Substitutions at a nanobody interface with FliL

A binder that covers a mixed protein surface must bury nonpolar groups without leaving the neighboring charges stripped of water and unpaired. The site considered here, on a flagellar basal body-associated FliL family protein from Piscirickettsia, posed that problem: its strands mixed aromatic, aliphatic and charged side chains, alongside a polar helix and a loop. All structures were computed, and every effect described rests on a model's assessment of the interface, not on measurement.

Target sequence: MKKVELKESLGYLEFDPPFTLRFLDASGRYQLLRLDFALAFQPKADYPKLLSKMPEMRHEVLSAIHNFTSNELATTSGRQKLKGELLAKMRKITKPVLKGQGQIKFVLITFMVMQ

Starting nanobody: QVQLVESGGGLVQAGGSLRLSCAASGSISNILLMGWYRQAPGKQRELVAAIDMYDTTSYADSVKGRFTISRDNAKNTVYLQMNSLKPGDTAVYYCNLLIPRGRRRYEYWGQGTQVTVSS

Folding the sequences together gives this model.
Amino acid sequence: MKKVELKESLGYLEFDPPFTLRFLDASGRYQLLRLDFALAFQPKADYPKLLSKMPEMRHEVLSAIHNFTSNELATTSGRQKLKGELLAKMRKITKPVLKGQGQIKFVLITFMVMQ
Amino acid sequence: QVQLVESGGGLVQAGGSLRLSCAASGSISNILLMGWYRQAPGKQRELVAAIDMYDTTSYADSVKGRFTISRDNAKNTVYLQMNSLKPGDTAVYYCNLLIPRGRRRYEYWGQGTQVTVSS
């Protein structure tokens, strides 16, 4: 019988509240963007360490989103680029508290809408 | 609840290919993330590949360029195409789903499928 994983699975840290921004798109119209993110990380016990960095992480997420247009974020390639940039930034911010023992594995978009 | 059925594992020679499938059924609503993990004997489980509801993907460094994750939007099925297989890819591969239930996120795991790569 295969043992289901002991749930040494990833921990998830959600950015709450979600990110809501207004963008001026390429045609000069306002777009409302709502984005929910989570960080997947291991081991799960590192949750409090990551949470201690939430203000700095939120600042960097906002900064990163503003470097993208709504048209870019509407594409798979644009979303992939944003997630890659966020992953690098989150790893840099959290490295001191994770002390080489833990790692952020990926950034997950849990909700997105543009209007 | 949710049931996950993996298939496609087996024995293959180094340099060969396999395609894993994972079909999800049961009480499925929104799937935030579908993915593949693997565990070799004596090692910790590691993420291999994941795809989210917006079709963005993540890969372990050890498999980038060789493995491709994809999904069938209509069938709640995730696939892992594994090319250029190496003996180091030998492991039990587990399918994983992340599903929201209210404000909580639940992980569901398959029973696993063995992949063995011989030299």
């Amino acid at each position: 019988m295969k043992k289901v994983e002991l749930k040494e699975s990833l921990g998830y840290l959600e950015f709450d509240p979600p990110f809501t921004l207004r963008f001026l798109d390429a045609s000069g119209r306002y777009q409302l963007l709502r984005l929910d993110f989570a960080l997947a990380f291991q081991p799960k016990a590192d949750y409090p360490k990551l949470l201690s960095k939430m203000p700095e992480m939120r600042h960097e997420v906002l900064s990163a989103i503003h470097n993208f247009t709504s048209n870019e974020l509407a594409t798979t390639s644009g979303r992939q680029k944003l997630k890659g940039e966020l992953l690098a930034k989150m790893r840099k911010i959290t490295k001191p508290v994770l002390k080489g023992q833990g790692q952020i594995k990926f950034v997950l978009i849990t909700f997105m809408v543009m209007q | 609840q949710v049931q996950l059925v993996e298939s496609g594992g087996g024995l293959v020679q180094a340099g060969g290919s396999l395609r894993l499938s994972c079909a999800a059924s049961g009480s499925i609503s929104n799937i935030l993330l579908m993915g593949w993990y693997r565990q070799a004997p004596g090692k910790q489980r590691e993420l291999v590949a994941a795809i989210d509801m917006y079709d963005t993907t993540s890969y372990a460094d050890s498999v980038k360029g060789r493995f491709t994750i994809s999904r069938d939007n209509a069938k709640n099925t995730v696939y892992l195409q594994m090319n250029s297989l190496k003996p180091g890819d030998t492991a039990v591969y587990y399918c994983n789903l992340l599903i929201p239930r209210g404000r909580r996120r639940y992980e569901y795991w398959g029973q696993g499928t063995q992949v063995t790569v011989s030299s």

Numbering is sequential along each chain and follows no antibody scheme. Residues belong to the nanobody unless identified as the target's.

1. The R105L variant's predicted binding far outperformed that of the starting design. In CDR3, arginine had formed a salt bridge with target E14, whereas leucine lay against target E14 and T110. The nanobody shifted, moving framework L47 from target F106 to target L10 and bringing D52 against target F106. Nonpolar packing may have suited this spot better than an ion pair, and the variant became the running best.

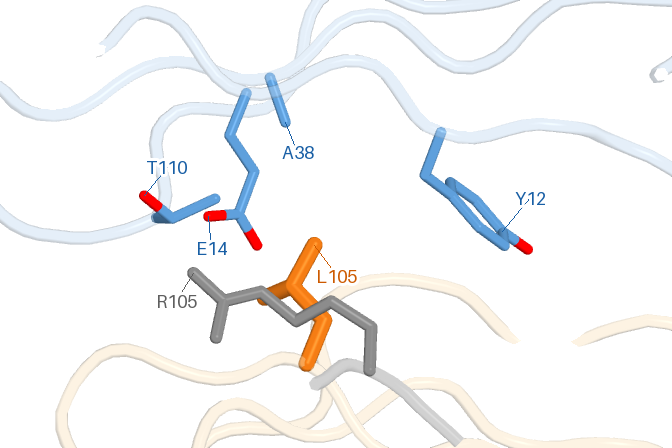
R105L, with the old side chain gray, the new one orange, and target Y12, E14, A38 and T110 blue. Dashes in these pictures mark polar contacts in a single prediction; the text counts only contacts that most of the models share.

2. L32E/Y54F was evaluated for its effect on binding, and the prediction was strongly unfavorable. In CDR1, L32 had rested on target T110, which glutamate only grazed. In CDR2, phenylalanine stayed on the target helix but lost tyrosine's hydrogen bond to target R79. Either change could have been responsible.

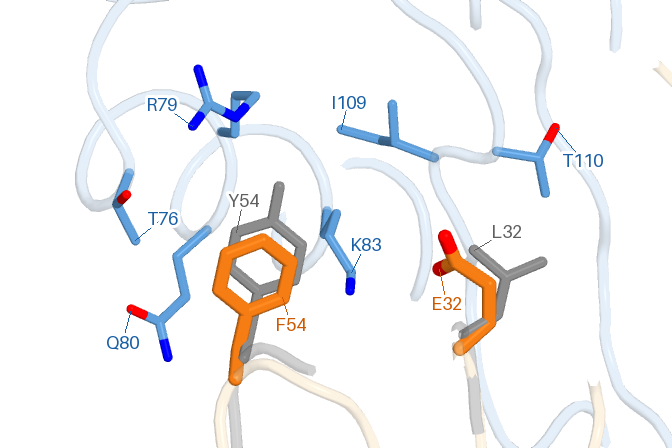
L32E/Y54F with target T76, R79, Q80, K83, I109 and T110.

3. For D52M, the model expected binding to fall sharply. Methionine in CDR2 touched target F106 and L108 but gave up the salt bridge to target K83, and Y54 lost its hold on target R79 and K83. The aspartate probably anchored this loop to the helix.

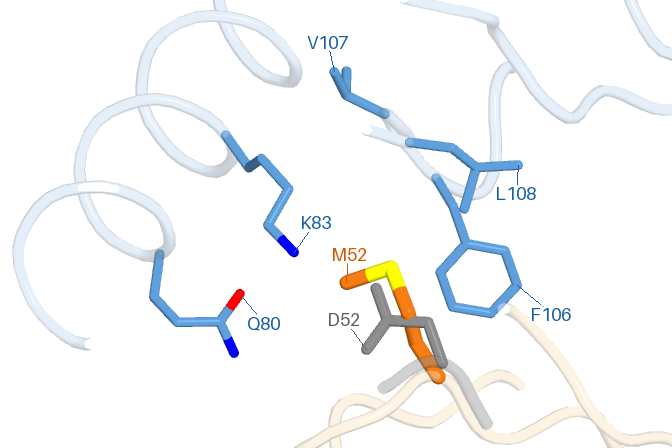
D52M with target Q80, K83, F106 and L108.

4. The L33P variant fell far short of the running best in predicted binding. This CDR1 leucine had contacted the rings of target Y12 and F106; proline made no consistent contact, and the nanobody docked differently. Both lost packing and a constrained backbone were plausible causes.

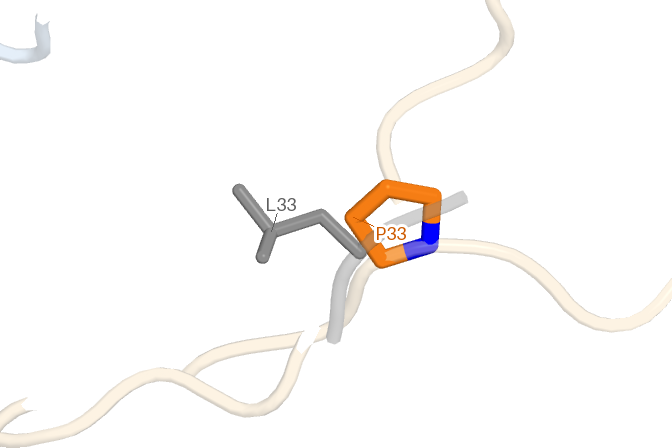
L33P, with the earlier binder superimposed on the new pose.

5. The computed verdict on L32M/L98I was unfavorable. Methionine reached target L108 as well as T110, and isoleucine in CDR3 kept leucine's contact with target Y12, but E107 lost contact with that ring. Side-chain shape apparently mattered even with hydrophobicity preserved, though the two effects could not be separated.

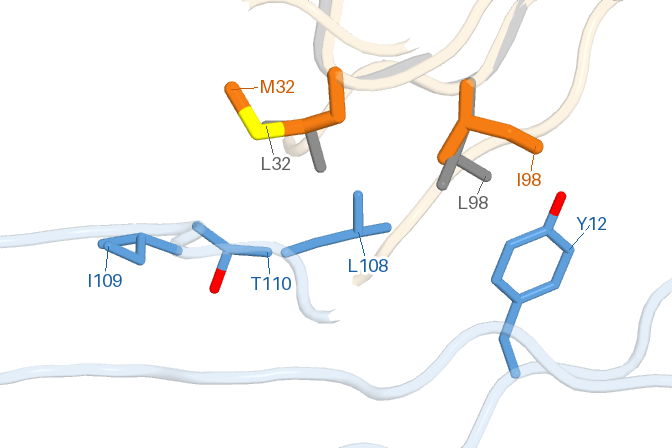
L32M/L98I with target Y12, L108, I109 and T110.

6. For T57V, binding was expected to hold. Threonine and valine at this CDR2 position both merely brushed target F106, suggesting that the hydroxyl contributed little. Framework E46 lost contact with target E8 at no evident cost. The substitution was not carried forward.

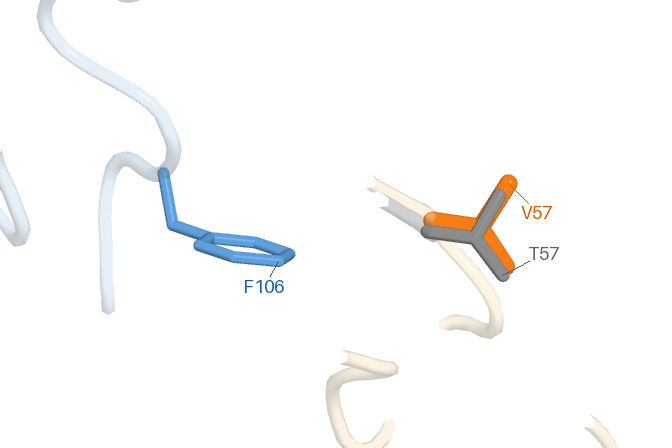
T57V with target F106.

7. The L32M/L105I variant's modelled binding greatly underperformed the running best. Methionine again added target L108, while isoleucine kept target E14 but lost target T110. E107 also left target Y12. Branching near the backbone may have fitted position 105 poorly, but neither substitution was tested alone.

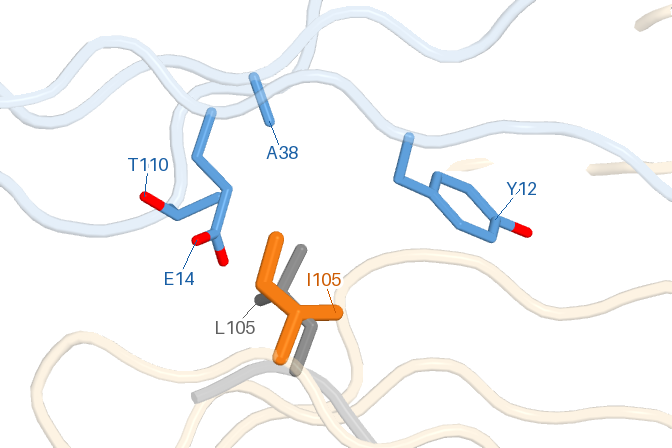
L105I with target Y12, E14, A38 and T110.

8. A50V drew a strongly unfavorable prediction for binding. Both side chains met target F106 from CDR2, but with valine the nanobody shifted: L47 returned from target L10 to target F106, and D52 left that ring. There was probably too little room for two more methyl groups.

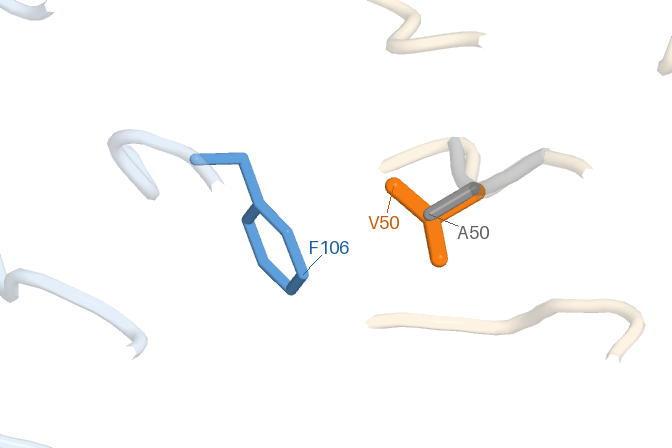
A50V with target F106, the earlier binder superimposed on the new pose.

9. For L33W, the model expected a steep drop in binding. Leucine had fitted against target Y12 and F106, but the tryptophan variant could not be placed reliably. The indole may have been too bulky, although there were no dependable contacts to confirm this.

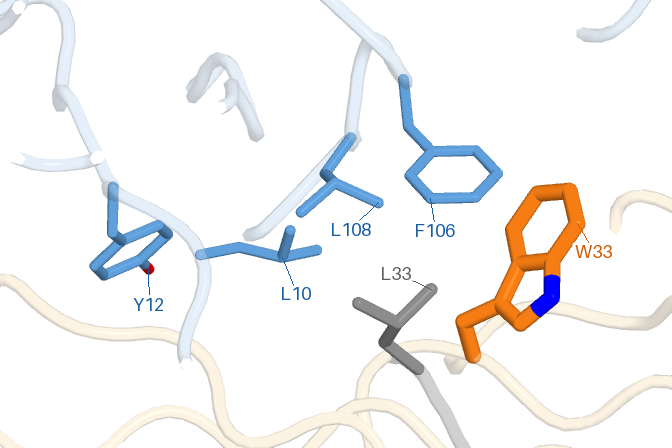
L33W with target L10, Y12, F106 and L108.

10. The L32Y variant trailed far behind the running best in predicted binding. Tyrosine retained the contact with target T110 and added target Y12, but in a different docking arrangement. The ring was perhaps incompatible with the previous fit.

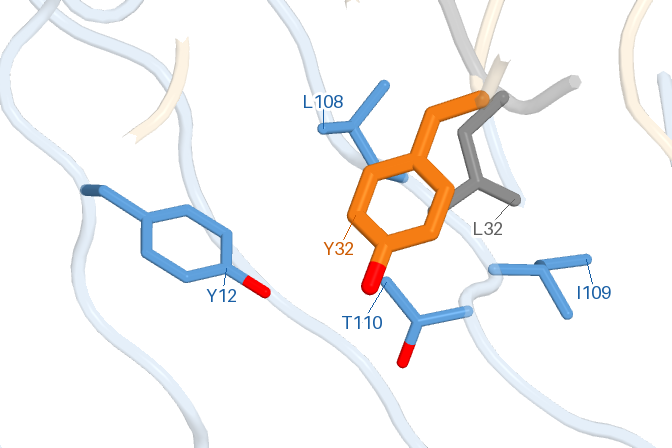
L32Y with target Y12, L108, I109 and T110.

11. L33F was assessed for binding, and the computed call was strongly unfavorable. Phenylalanine kept target F106 but lost target Y12. The nanobody shifted, taking D52 off target F106 and bringing Y54 to target F111 and M112. A flat ring apparently could not reproduce leucine's fit.

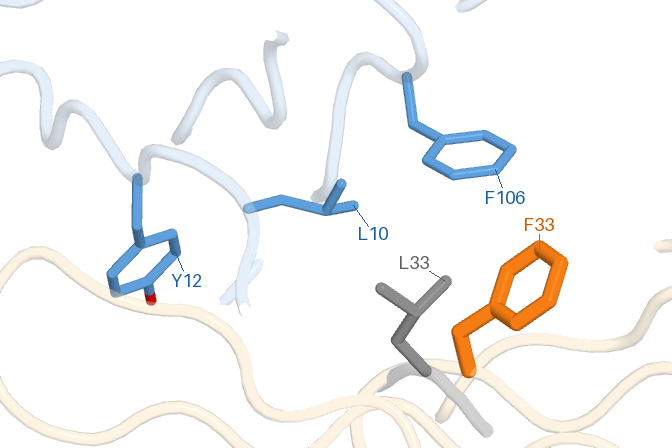
L33F with target L10, Y12 and F106.

12. For L105E, binding was predicted to fall. Leucine's contacts with target E14 and T110 disappeared, glutamate found no stable partner, and the nanobody adopted another pose. Repulsion from the carboxylate of target E14 was a likely contributor.

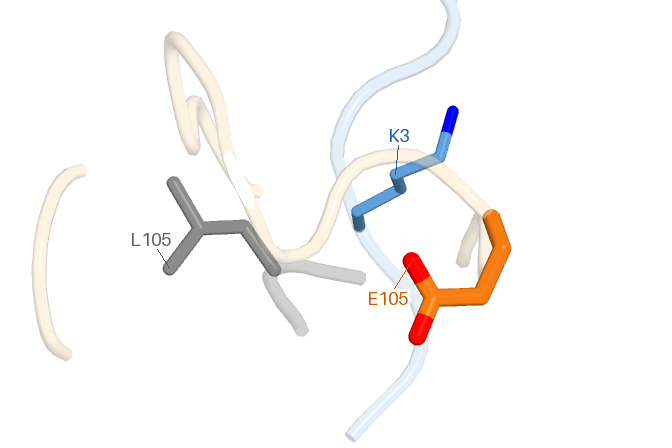
L105E with target K3, the earlier binder superimposed on the new pose.

13. The S58A/P100R variant's predicted binding outperformed the running best. Alanine in CDR2 preserved serine's contact with target F106. In CDR3, proline had scarcely reached target T110, whereas arginine hydrogen-bonded to it, formed a salt bridge with target D36 and lay against target F111. These gains plausibly outweighed the nearby positive charge of target R34 and the loss of L105's contact with target T110, although alanine's share remained unknown. Both substitutions joined R105L in the running best.

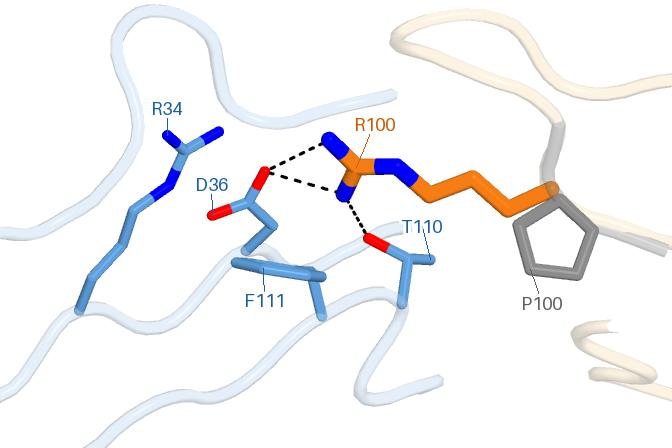
P100R with target R34, D36, T110 and F111.

14. For L32Y/A50V, the modelled effect on binding was strongly unfavorable. Tyrosine added a hydrogen bond to target E14 and valine stayed on target F106, but the pose shifted. Framework Y37 lost its contact with target S9 and its hydrogen bond to the backbone of target L10. Each substitution had already fared poorly alone, and pairing them in the newer design brought no rescue.

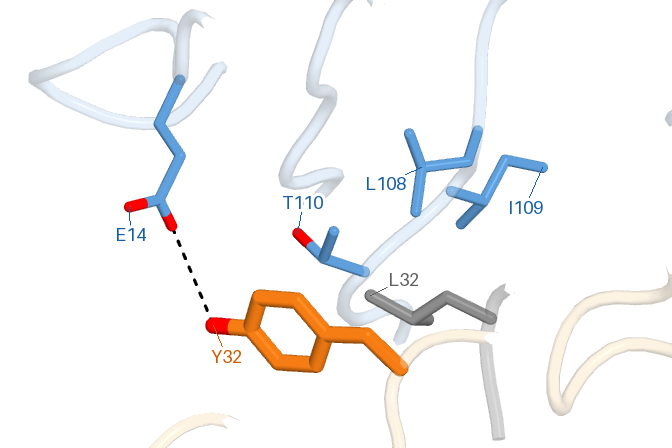
L32Y with target E14, L108, I109 and T110.

15. For L33I/T57S, the model expected binding to fall greatly. Isoleucine retained target Y12 and F106 and added target L108, while serine, like threonine, hardly met target F106. The contacts did not explain the loss.

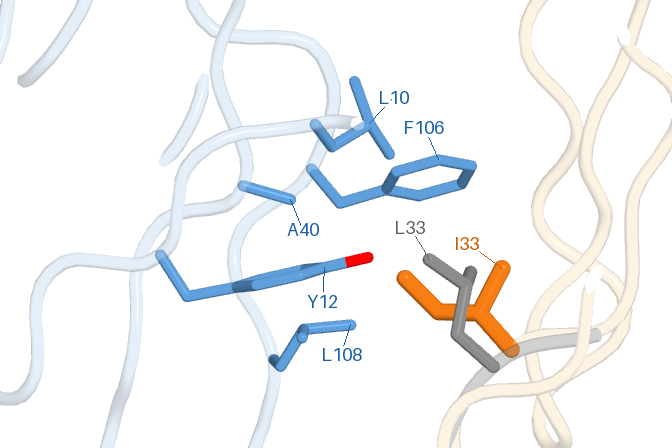
L33I with target L10, Y12, F106 and L108.

16. The L33V variant's computed binding was far below that of the running best. Valine touched target F106 but not target Y12, and in the shifted complex Y37 lost its hydrogen bond to the target backbone. Valine was probably too short to span the two rings.

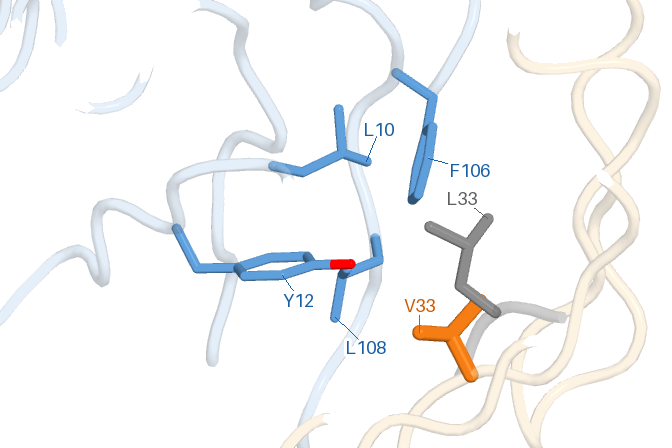
L33V with target L10, Y12, F106 and L108.

17. A58Y/R100G was evaluated for binding, with a strongly unfavorable prediction. Glycine gave up arginine's interactions with target D36, T110 and F111, while tyrosine kept alanine's contact with target F106 in a shifted pose. The missing arginine, crowding at position 58, or both could have accounted for the result.

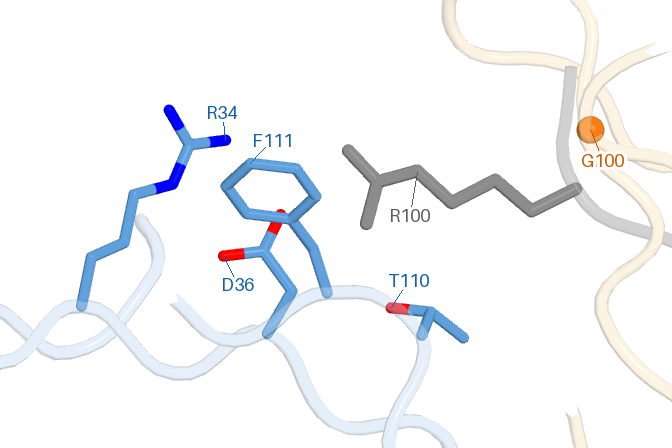
R100G with target R34, D36, T110 and F111.

18. For T56N, the model expected binding to rise. Threonine in CDR2 had leaned on target F106; asparagine kept that contact and added a hydrogen bond to target Q80, and L105 regained target T110. The longer amide side chain seemed well placed to link strand and helix. T56N was carried into the running best.

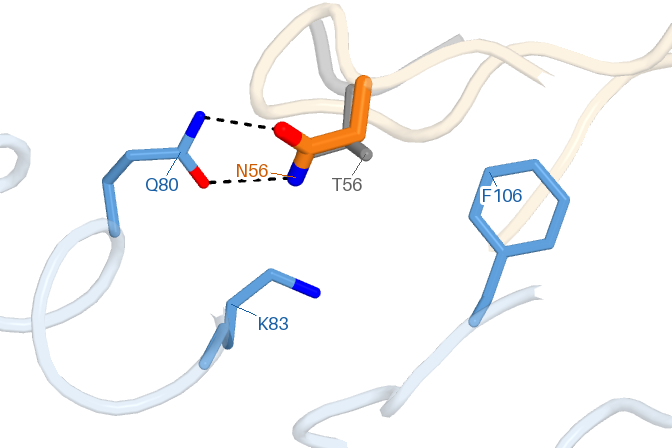
T56N with target Q80, K83 and F106.

19. The L33M/D52I variant's predicted binding fell far below the running best. The substitutions replaced the leucine spanning target Y12 and F106 and removed the charge paired with target K83. No reliable arrangement emerged, so neither new contacts nor individual effects could be assigned.

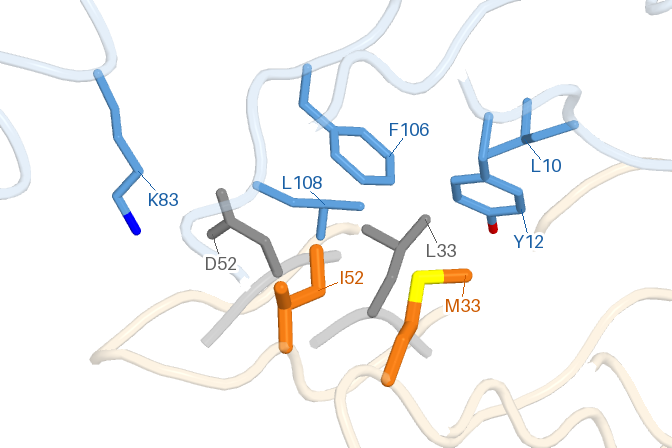
L33M/D52I with target L10, Y12, K83, F106 and L108.

The best design overall was T56N/S58A/P100R/R105L, which had a confidently modelled interface and was predicted to bind far better than the starting nanobody.

Final sequence: QVQLVESGGGLVQAGGSLRLSCAASGSISNILLMGWYRQAPGKQRELVAAIDMYDNTAYADSVKGRFTISRDNAKNTVYLQMNSLKPGDTAVYYCNLLIRRGRRLYEYWGQGTQVTVSS

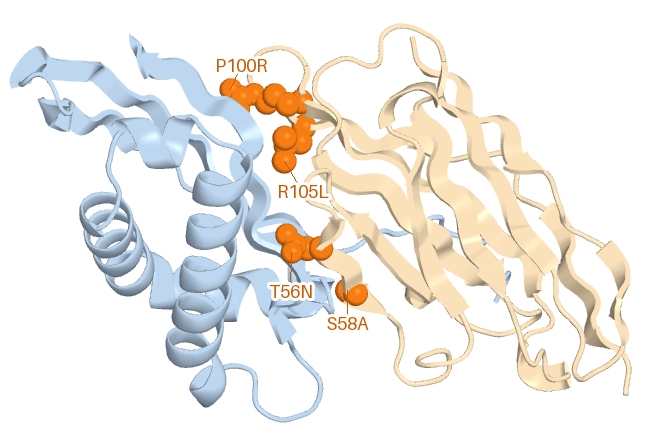
The final complex, with the target pale blue, the nanobody pale orange and the substituted side chains as orange spheres.

Taken together, the predictions favored a closely fitted nonpolar center: leucine at 33 against target Y12 and F106, a small alanine at 50, and leucines at 32 and 105 against target T110, with L98 and A58 completing the packing. Around this center they favored matched polar partners, with D52 paired to target K83, Y54 and N56 hydrogen-bonded to the target helix, and R100, introduced together with A58, paired to target D36. Framework Y37, R45, L47 and W109 held the target loop, while peripheral position 57 tolerated valine. The predictions argued against replacing L33, adding bulk at 50, placing tyrosine at 32 or an acid at 105, and removing the charge at 52.